Engineer: The target is hydroxymyristoyl-ACP dehydratase from the PVC group: MHIRTEIKQHMRSLDRAGGSPSADFVFPGAFTGFSGHFPGQPVLPGVCFIEAAVALLEAWHGREATVRQVSNAKFSRMVLPDQPVALRCVKFTNDDHGGRAAIVCEHDGAKAAEFVLDYDLVRDVKS

The starting binder is this nanobody: QVQLQESGGGLVQAGGSLRLSCAASGTVSELPGMGWYRQAPGKERELVAGIFVNGTTTYADSVKSRFTISRDNAKNTVYLQMNSLKPEDTAVYYCAAVTWLTAEVSYWGQGTQVTVSS

Computed backbone of the complex, before any changes:
Amino acid sequence: MHIRTEIKQHMRSLDRAGGSPSADFVFPGAFTGFSGHFPGQPVLPGVCFIEAAVALLEAWHGREATVRQVSNAKFSRMVLPDQPVALRCVKFTNDDHGGRAAIVCEHDGAKAAEFVLDYDLVRDVKS
Amino acid sequence: QVQLQESGGGLVQAGGSLRLSCAASGTVSELPGMGWYRQAPGKERELVAGIFVNGTTTYADSVKSRFTISRDNAKNTVYLQMNSLKPEDTAVYYCAAVTWLTAEVSYWGQGTQVTVSS
Repeated sequence: MHIRTEIKQHMRSLDRAGGSPSADFVFPGAFTGFSGHFPGQPVLPGVCFIEAAVALLEAWHGREATVRQVSNAKFSRMVLPDQPVALRCVKFTNDDHGGRAAIVCEHDGAKAAEFVLDYDLVRDVKS
Repeated sequence: QVQLQESGGGLVQAGGSLRLSCAASGTVSELPGMGWYRQAPGKERELVAGIFVNGTTTYADSVKSRFTISRDNAKNTVYLQMNSLKPEDTAVYYCAAVTWLTAEVSYWGQGTQVTVSS
């Protein structure tokens, strides 16, 4: 199973009506992204914050996306199983071909991660 | 880039104590977790203890109550206090560090030998 498909199952409170994408995520202990984790303490890895942001953009656009570049990535706070994390796009430009999104991830009122995605939108495909 | 340098290994009699140190240098802000693995001859490398930036610790069952991991945040150094040592603790001990990005061990030290004699 593609991990992005699994991540979408844990998305909550998607805001498609606003001008900026936002959603909450809650990952259970069984989430695949926690496997292989040192030293047996499950912590949401940075790649899963990035994949969640792509899932948010895909849900907001209604189209598949591919990441061209991740830049300015910083991670500062652990997110554990069953802890809510809010993803918000704080700077966003886009067109029919793709976009650039600055993403902030927050847990318990504090920043846990931030990064910028440059992405392309893929042609619509039946899901 | 991160480098891990272990020290404090050696030869000790059963029932004795040793303290291992691991100093991290380089881009240490990318490390939410550090810890120790060990490998005895003919065996696979196994987790001994770990400590995360939020203070959470974990221990292998075989070393609980005998070993204590701690961290000096100012020096980016983790310590393993090993008490009541047994011949079964004989191994090469490796410092390990986990990055935020993958949450898997991404950096290993060169290893330090601990030998516990009967």

Analyst: All structures and binding effects here are computed estimates that only experiments could confirm.

Engineer: Numbering sequentially along each chain, the first candidate changes binder threonine 58 to phenylalanine. This CDR2 residue rests against target Pro39. What happens?

Analyst: It ranks far worse than the starting design, which stays. No reliable binding position emerges, so the contacts cannot tell us why.

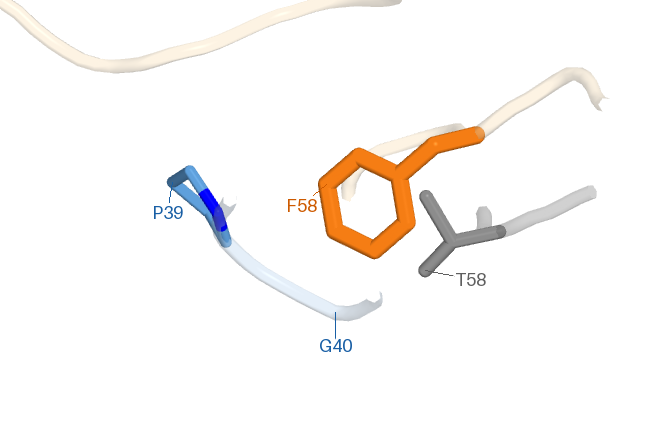
Threonine 58 to phenylalanine near target Pro39 and Gly40, with the old side chain gray, the new one orange and target residues blue. Each close-up shows one of several predicted models, with close polar atoms joined by dashes; the text goes by what most predictions agree on, which may be fewer bonds.

Engineer: What about glycine 35 to serine with tryptophan 100 to glutamate? Gly35 in CDR1 grazes target Phe38. Trp100 in CDR3 lies along target Phe75 through Met78 and shares a backbone hydrogen bond with Gly46.

Analyst: Computed binding goes down sharply, and the binder's placement becomes uncertain. A small charged side chain probably cannot replace that broad aromatic surface, though the serine may also hurt.

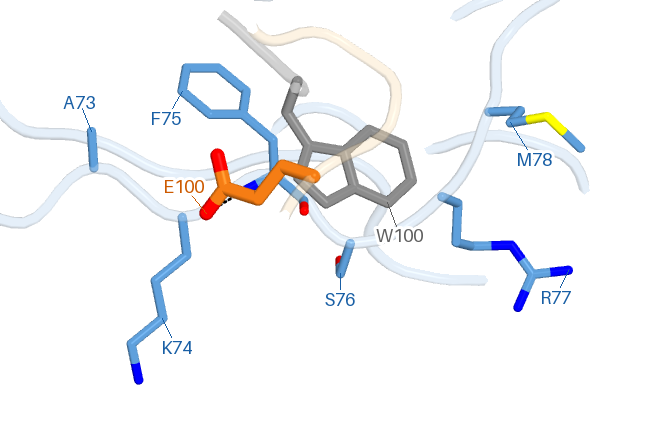
Tryptophan 100 to glutamate beside target Ala73 through Met78.

Engineer: Next is alanine 103 to leucine in CDR3. The alanine touches target Pro45, and its backbone hydrogen-bonds to His37.

Analyst: This ranks far better and becomes the best design so far. Leu103 nestles against target His37, Val43 and Pro45, with a backbone hydrogen bond to Phe38. The larger side chain likely fills space that alanine leaves empty.

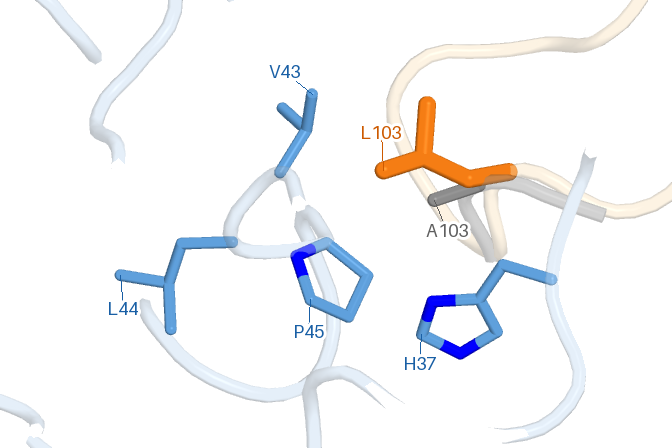
Alanine 103 to leucine among target His37, Val43, Leu44 and Pro45.

Engineer: On that design, take serine 29 to valine and leucine 101 to glycine. Ser29 in CDR1 has no lasting target contact. Leu101 in CDR3 meets target Gly46, Val47 and Phe75, with backbone hydrogen bonds to the first two.

Analyst: The pair ranks far worse, with no dependable model of the complex. Glycine removes a hydrophobic side chain and may loosen the bonded backbone, but its effect cannot be separated from the valine's.

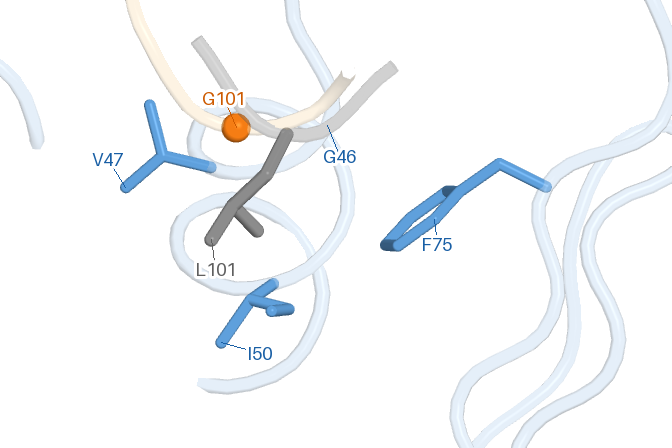
Leucine 101 to glycine near target Gly46, Val47, Ile50 and Phe75.

Engineer: How about valine 53 to tryptophan with leucine 103 to glutamate? Val53 in CDR2 brushes target Met78, while Leu103 sits against His37, Val43 and Pro45.

Analyst: Computed binding goes down steeply, and the binder has no trustworthy placement. Burying glutamate's charge could be costly, as could fitting in the bulky tryptophan.

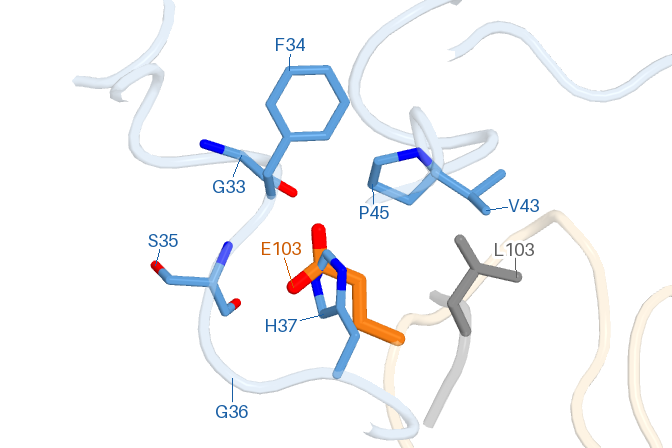
Leucine 103 to glutamate, overlaid on the earlier design's pose, near target Gly33 through His37, Val43 and Pro45.

Engineer: And leucine 101 to lysine alone, where the leucine contacts target Gly46, Val47 and Phe75?

Analyst: That ranks far worse. Lys101 keeps the backbone hydrogen bonds and touches target Val47, but no longer packs against Gly46 or Phe75. This suggests that the patch needs a nonpolar side chain as well as backbone pairing.

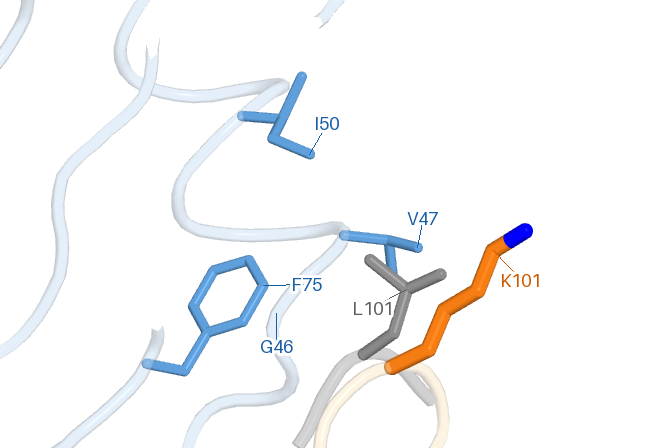
Leucine 101 to lysine beside target Gly46, Val47, Ile50 and Phe75.

Engineer: The next candidate combines proline 32 to leucine in CDR1 with valine 105 to isoleucine in CDR3. Pro32 makes no consistent contact, and Val105 only skims target Phe38.

Analyst: Computed binding goes up, and both changes carry forward. Leu32 reaches target Val43 and Met78, while Ile105 meets His37. Binder Leu103 loses its packing against His37, and Trp100 loses a hydrogen bond to the target's Phe75 backbone. The added hydrophobic contact plausibly outweighs these losses, though neither change is isolated.

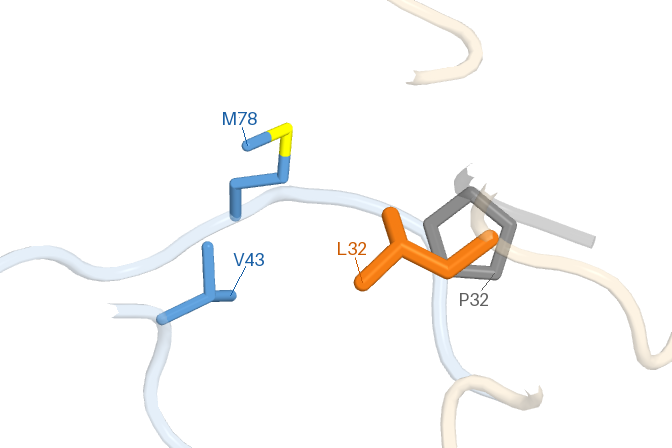
Proline 32 to leucine near target Val43 and Met78.

Engineer: Now consider isoleucine 51 to glutamate and isoleucine 105 to leucine. Ile51 in CDR2 lightly contacts target Phe38, and Ile105 leans on His37.

Analyst: It ranks worse than the best design so far. Glu51 still only grazes target Phe38, and Leu105 contacts Phe38 instead of His37. That shift may matter, or the new charge may disturb the nanobody's own packing.

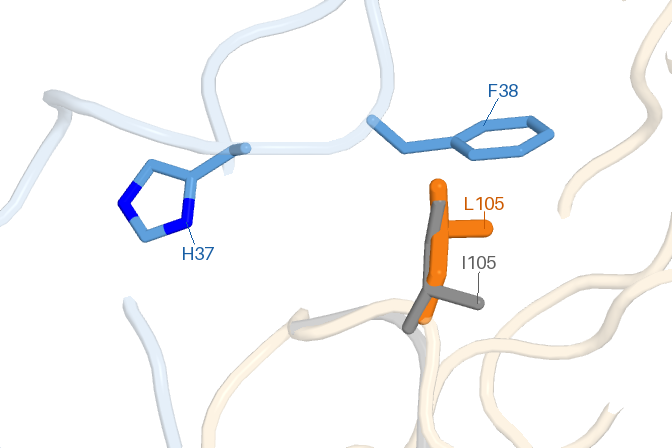
Isoleucine 105 to leucine beside target His37 and Phe38.

Engineer: What does threonine 58 to phenylalanine do in the current design, where the threonine touches target Phe38 and Gln41?

Analyst: Computed binding goes down, so the threonine stays. Phe58 finds no stable contact, and binder Leu32 loses target Val43. The ring apparently gives up threonine's contacts without replacing them.

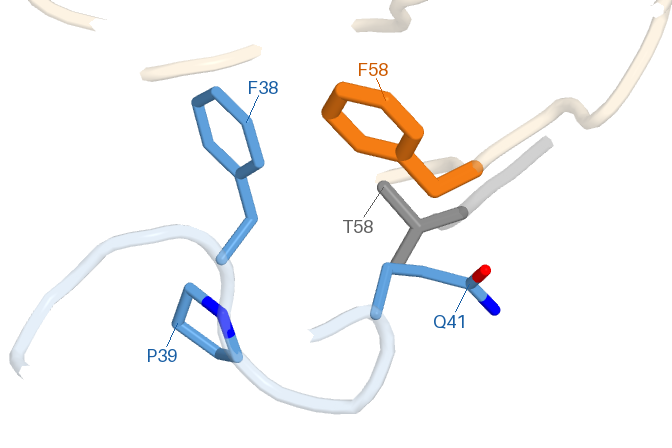
Threonine 58 to phenylalanine near target Phe38, Pro39 and Gln41.

Engineer: Next come valine 98 to arginine and leucine 103 to asparagine, both in CDR3. Val98 rests on target Phe38. Leu103 touches target Val43 and Pro45 and shares a backbone hydrogen bond with His37.

Analyst: Together they rank better and give the new best design so far. Arg98 hydrogen-bonds to the target backbone at His37 and Val43. Asn103 does so at Gly33 and Ser35, keeps the His37 bond, and lies against Ser35, Gly36 and Pro45. Binder framework residue Tyr37 also gains contact with target His37. Both new side chains are hydrogen-bond donors, which likely suits the available backbone carbonyls.

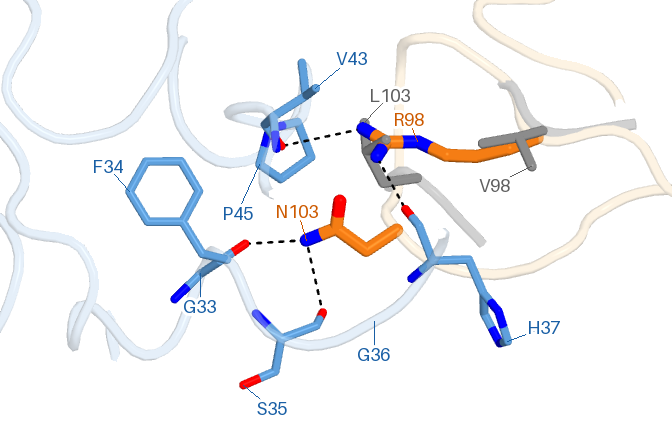
Valine 98 to arginine and leucine 103 to asparagine near target Gly33 through His37, Val43 and Pro45.

Engineer: What follows from glycine 35 to glutamate with isoleucine 51 to aspartate? Both binder residues have only glancing contact with target Phe38.

Analyst: The candidate ranks far worse. Neither acid holds a target contact, and binder Tyr37 loses its hydrogen bond to target His37 and its packing against His37 and Phe38. New contacts from binder Val53 to target Met78 and from Asn103 to the Val43 backbone do not compensate. The charges may disrupt the surface that receives Phe38.

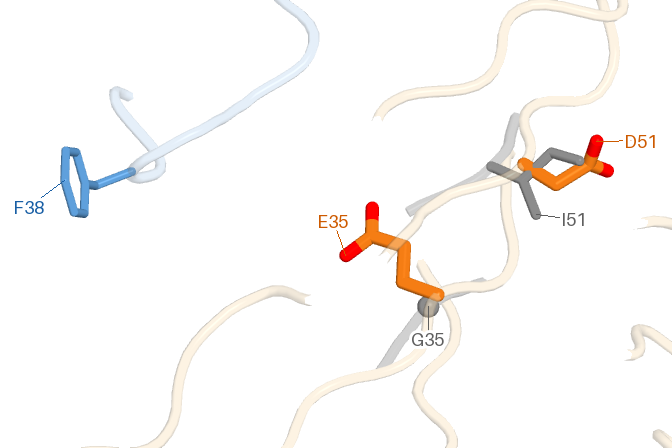
Glycine 35 to glutamate and isoleucine 51 to aspartate near target Phe38.

Engineer: And glycine 35 to asparagine with glycine 50 to arginine in CDR2? Each glycine just brushes target Phe38.

Analyst: Computed binding goes down a long way, and no convincing bound arrangement appears. The glycines may leave room for the target's ring that larger residues would occupy.

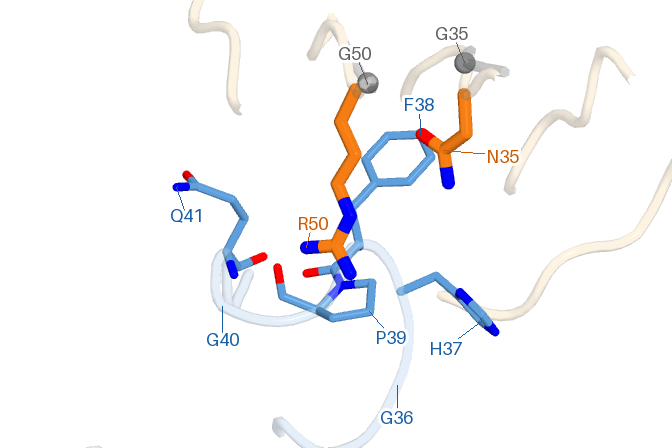
Glycine 35 to asparagine and glycine 50 to arginine, overlaid on the earlier design's pose, near target Gly36 through Gln41.

Engineer: Suppose glycine 35 to asparagine comes with threonine 58 to aspartate. Gly35 skims target Phe38, and Thr58 contacts Phe38 and Gln41.

Analyst: This also ranks far worse. Asn35 grazes target Phe38, and Asp58 scarcely reaches Pro39, Gly40 and Gln41. Binder Asn103 gains contact with target His37, but binder Tyr37 again loses its hold on His37 and Phe38. Every candidate replacing Gly35 fares badly, which suggests crowding, although each carries a second change.

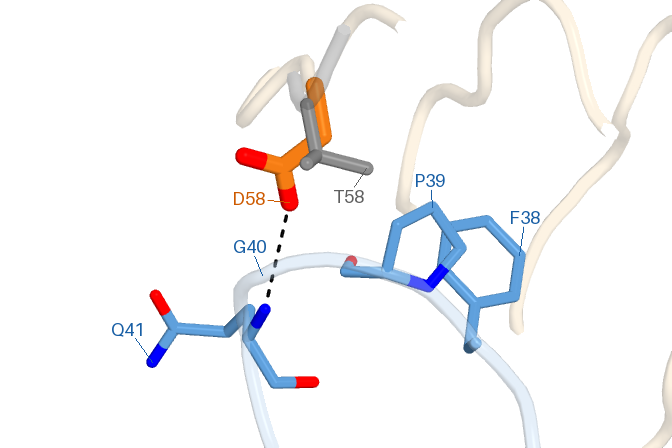
Threonine 58 to aspartate beside target Phe38 through Gln41.

Engineer: What about threonine 58 to phenylalanine on the present best design so far? The threonine still sits against target Phe38 and Gln41.

Analyst: Here computed binding goes up, and the change is kept. Phe58 holds both contacts. Binder Arg98 and Ile105 gain packing against target Phe38, while binder Leu47 loses Phe38 and Pro39. The same change ranks worse in two earlier backgrounds, so Arg98 and Asn103 may together position the target loop to suit the ring.

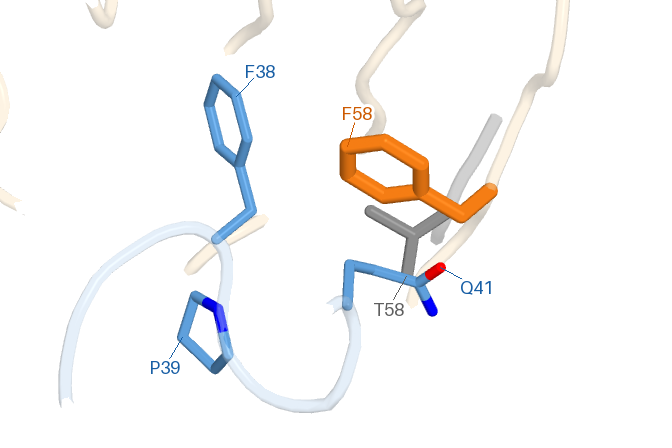
Threonine 58 to phenylalanine alongside target Phe38, Pro39 and Gln41.

Engineer: Now take phenylalanine 52 to leucine with arginine 98 to valine. Phe52 in CDR2 spans target Phe38, Gln41, Val43 and Met78. Arg98 touches Phe38 and bonds to the backbone of His37 and Val43.

Analyst: The result ranks worse. Leu52 retains only target Phe38 and Met78, and Val98 touches Phe38 without the hydrogen bonds. The shorter reach of either side chain could explain the decline.

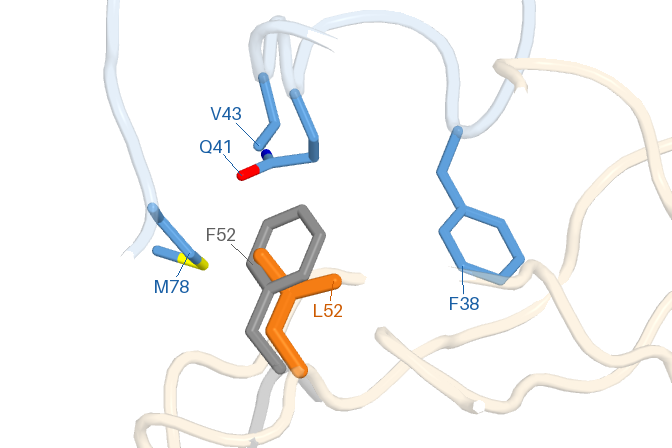
Phenylalanine 52 to leucine among target Phe38, Gln41, Val43 and Met78.

Engineer: How do leucine 101 to tryptophan and asparagine 103 to alanine fare? Leu101 contacts target Gly46, Val47 and Phe75. Asn103 bonds to the target backbone at Gly33, Ser35 and His37 and touches Ser35 and Pro45.

Analyst: They rank about the same, and neither is adopted. Trp101 adds target Ile50 and Ala73 to leucine's contacts, while Ala103 keeps only the His37 backbone bond. A gain may offset a loss, or both effects may be small.

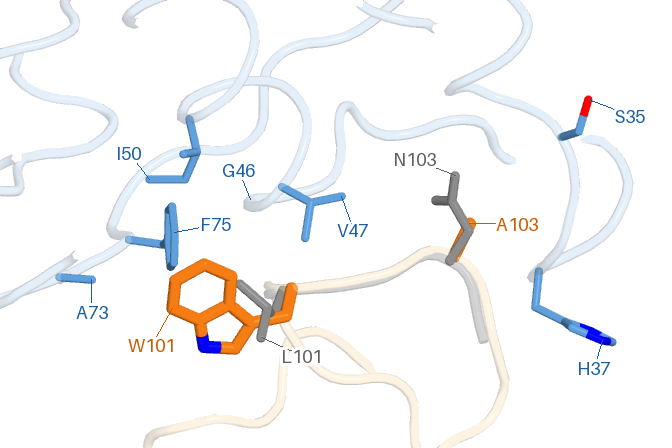
Leucine 101 to tryptophan and asparagine 103 to alanine near target Ser35, His37, Val47, Ile50, Ala73 and Phe75.

Engineer: And leucine 101 to phenylalanine alone, at that patch of target Gly46, Val47 and Phe75?

Analyst: Computed binding is essentially unchanged, so leucine stays. Phe101 preserves those contacts and the backbone bonds, and adds target Ile50. The patch seems to accept larger hydrophobic residues without rewarding them.

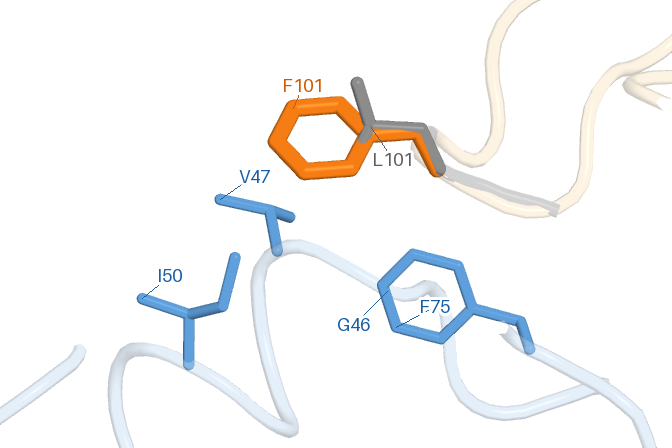
Leucine 101 to phenylalanine beside target Gly46, Val47, Ile50 and Phe75.

Engineer: Which design is best overall?

Analyst: It carries proline 32 to leucine, threonine 58 to phenylalanine, valine 98 to arginine, alanine 103 to asparagine and valine 105 to isoleucine. It ranks far better than the start, with a confidently predicted interface. Its sequence is: QVQLQESGGGLVQAGGSLRLSCAASGTVSELLGMGWYRQAPGKERELVAGIFVNGTTFYADSVKSRFTISRDNAKNTVYLQMNSLKPEDTAVYYCAARTWLTNEISYWGQGTQVTVSS

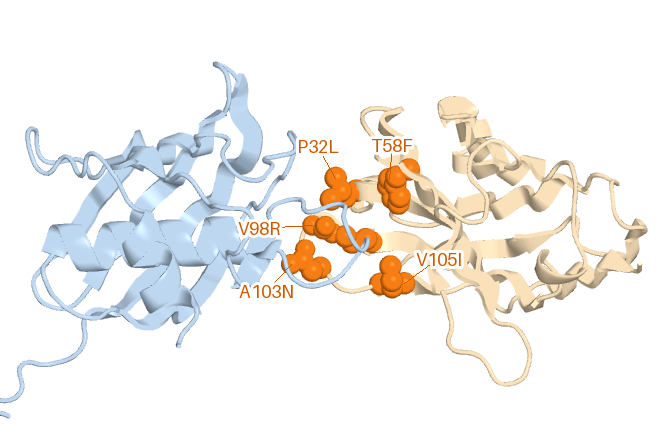
The whole final complex, with the target pale blue, the binder pale orange and side chains that differ from the start as orange spheres.

Engineer: What does this target want from a binder?

Analyst: The predictions favor surrounding target Phe38 with binder Tyr37, Phe52, Arg98 and Ile105, joined by Phe58 once Arg98 and Asn103 are present. They favor hydrophobic cover for target Val43 and Met78 from Leu32 and Phe52, a broad aromatic at binder position 100, and a nonpolar residue at 101, where leucine suffices. Along the target backbone from Gly33 to Val43, they favor the donor pair Arg98 and Asn103, although leucine at 103 also improves on alanine.

They disfavor lysine at binder position 101. With less certainty, because the changes come in pairs, they also argue against replacing Gly35 or Gly50, shrinking Phe52 or Leu101, and placing acidic side chains at 51, 58, 100 or 103.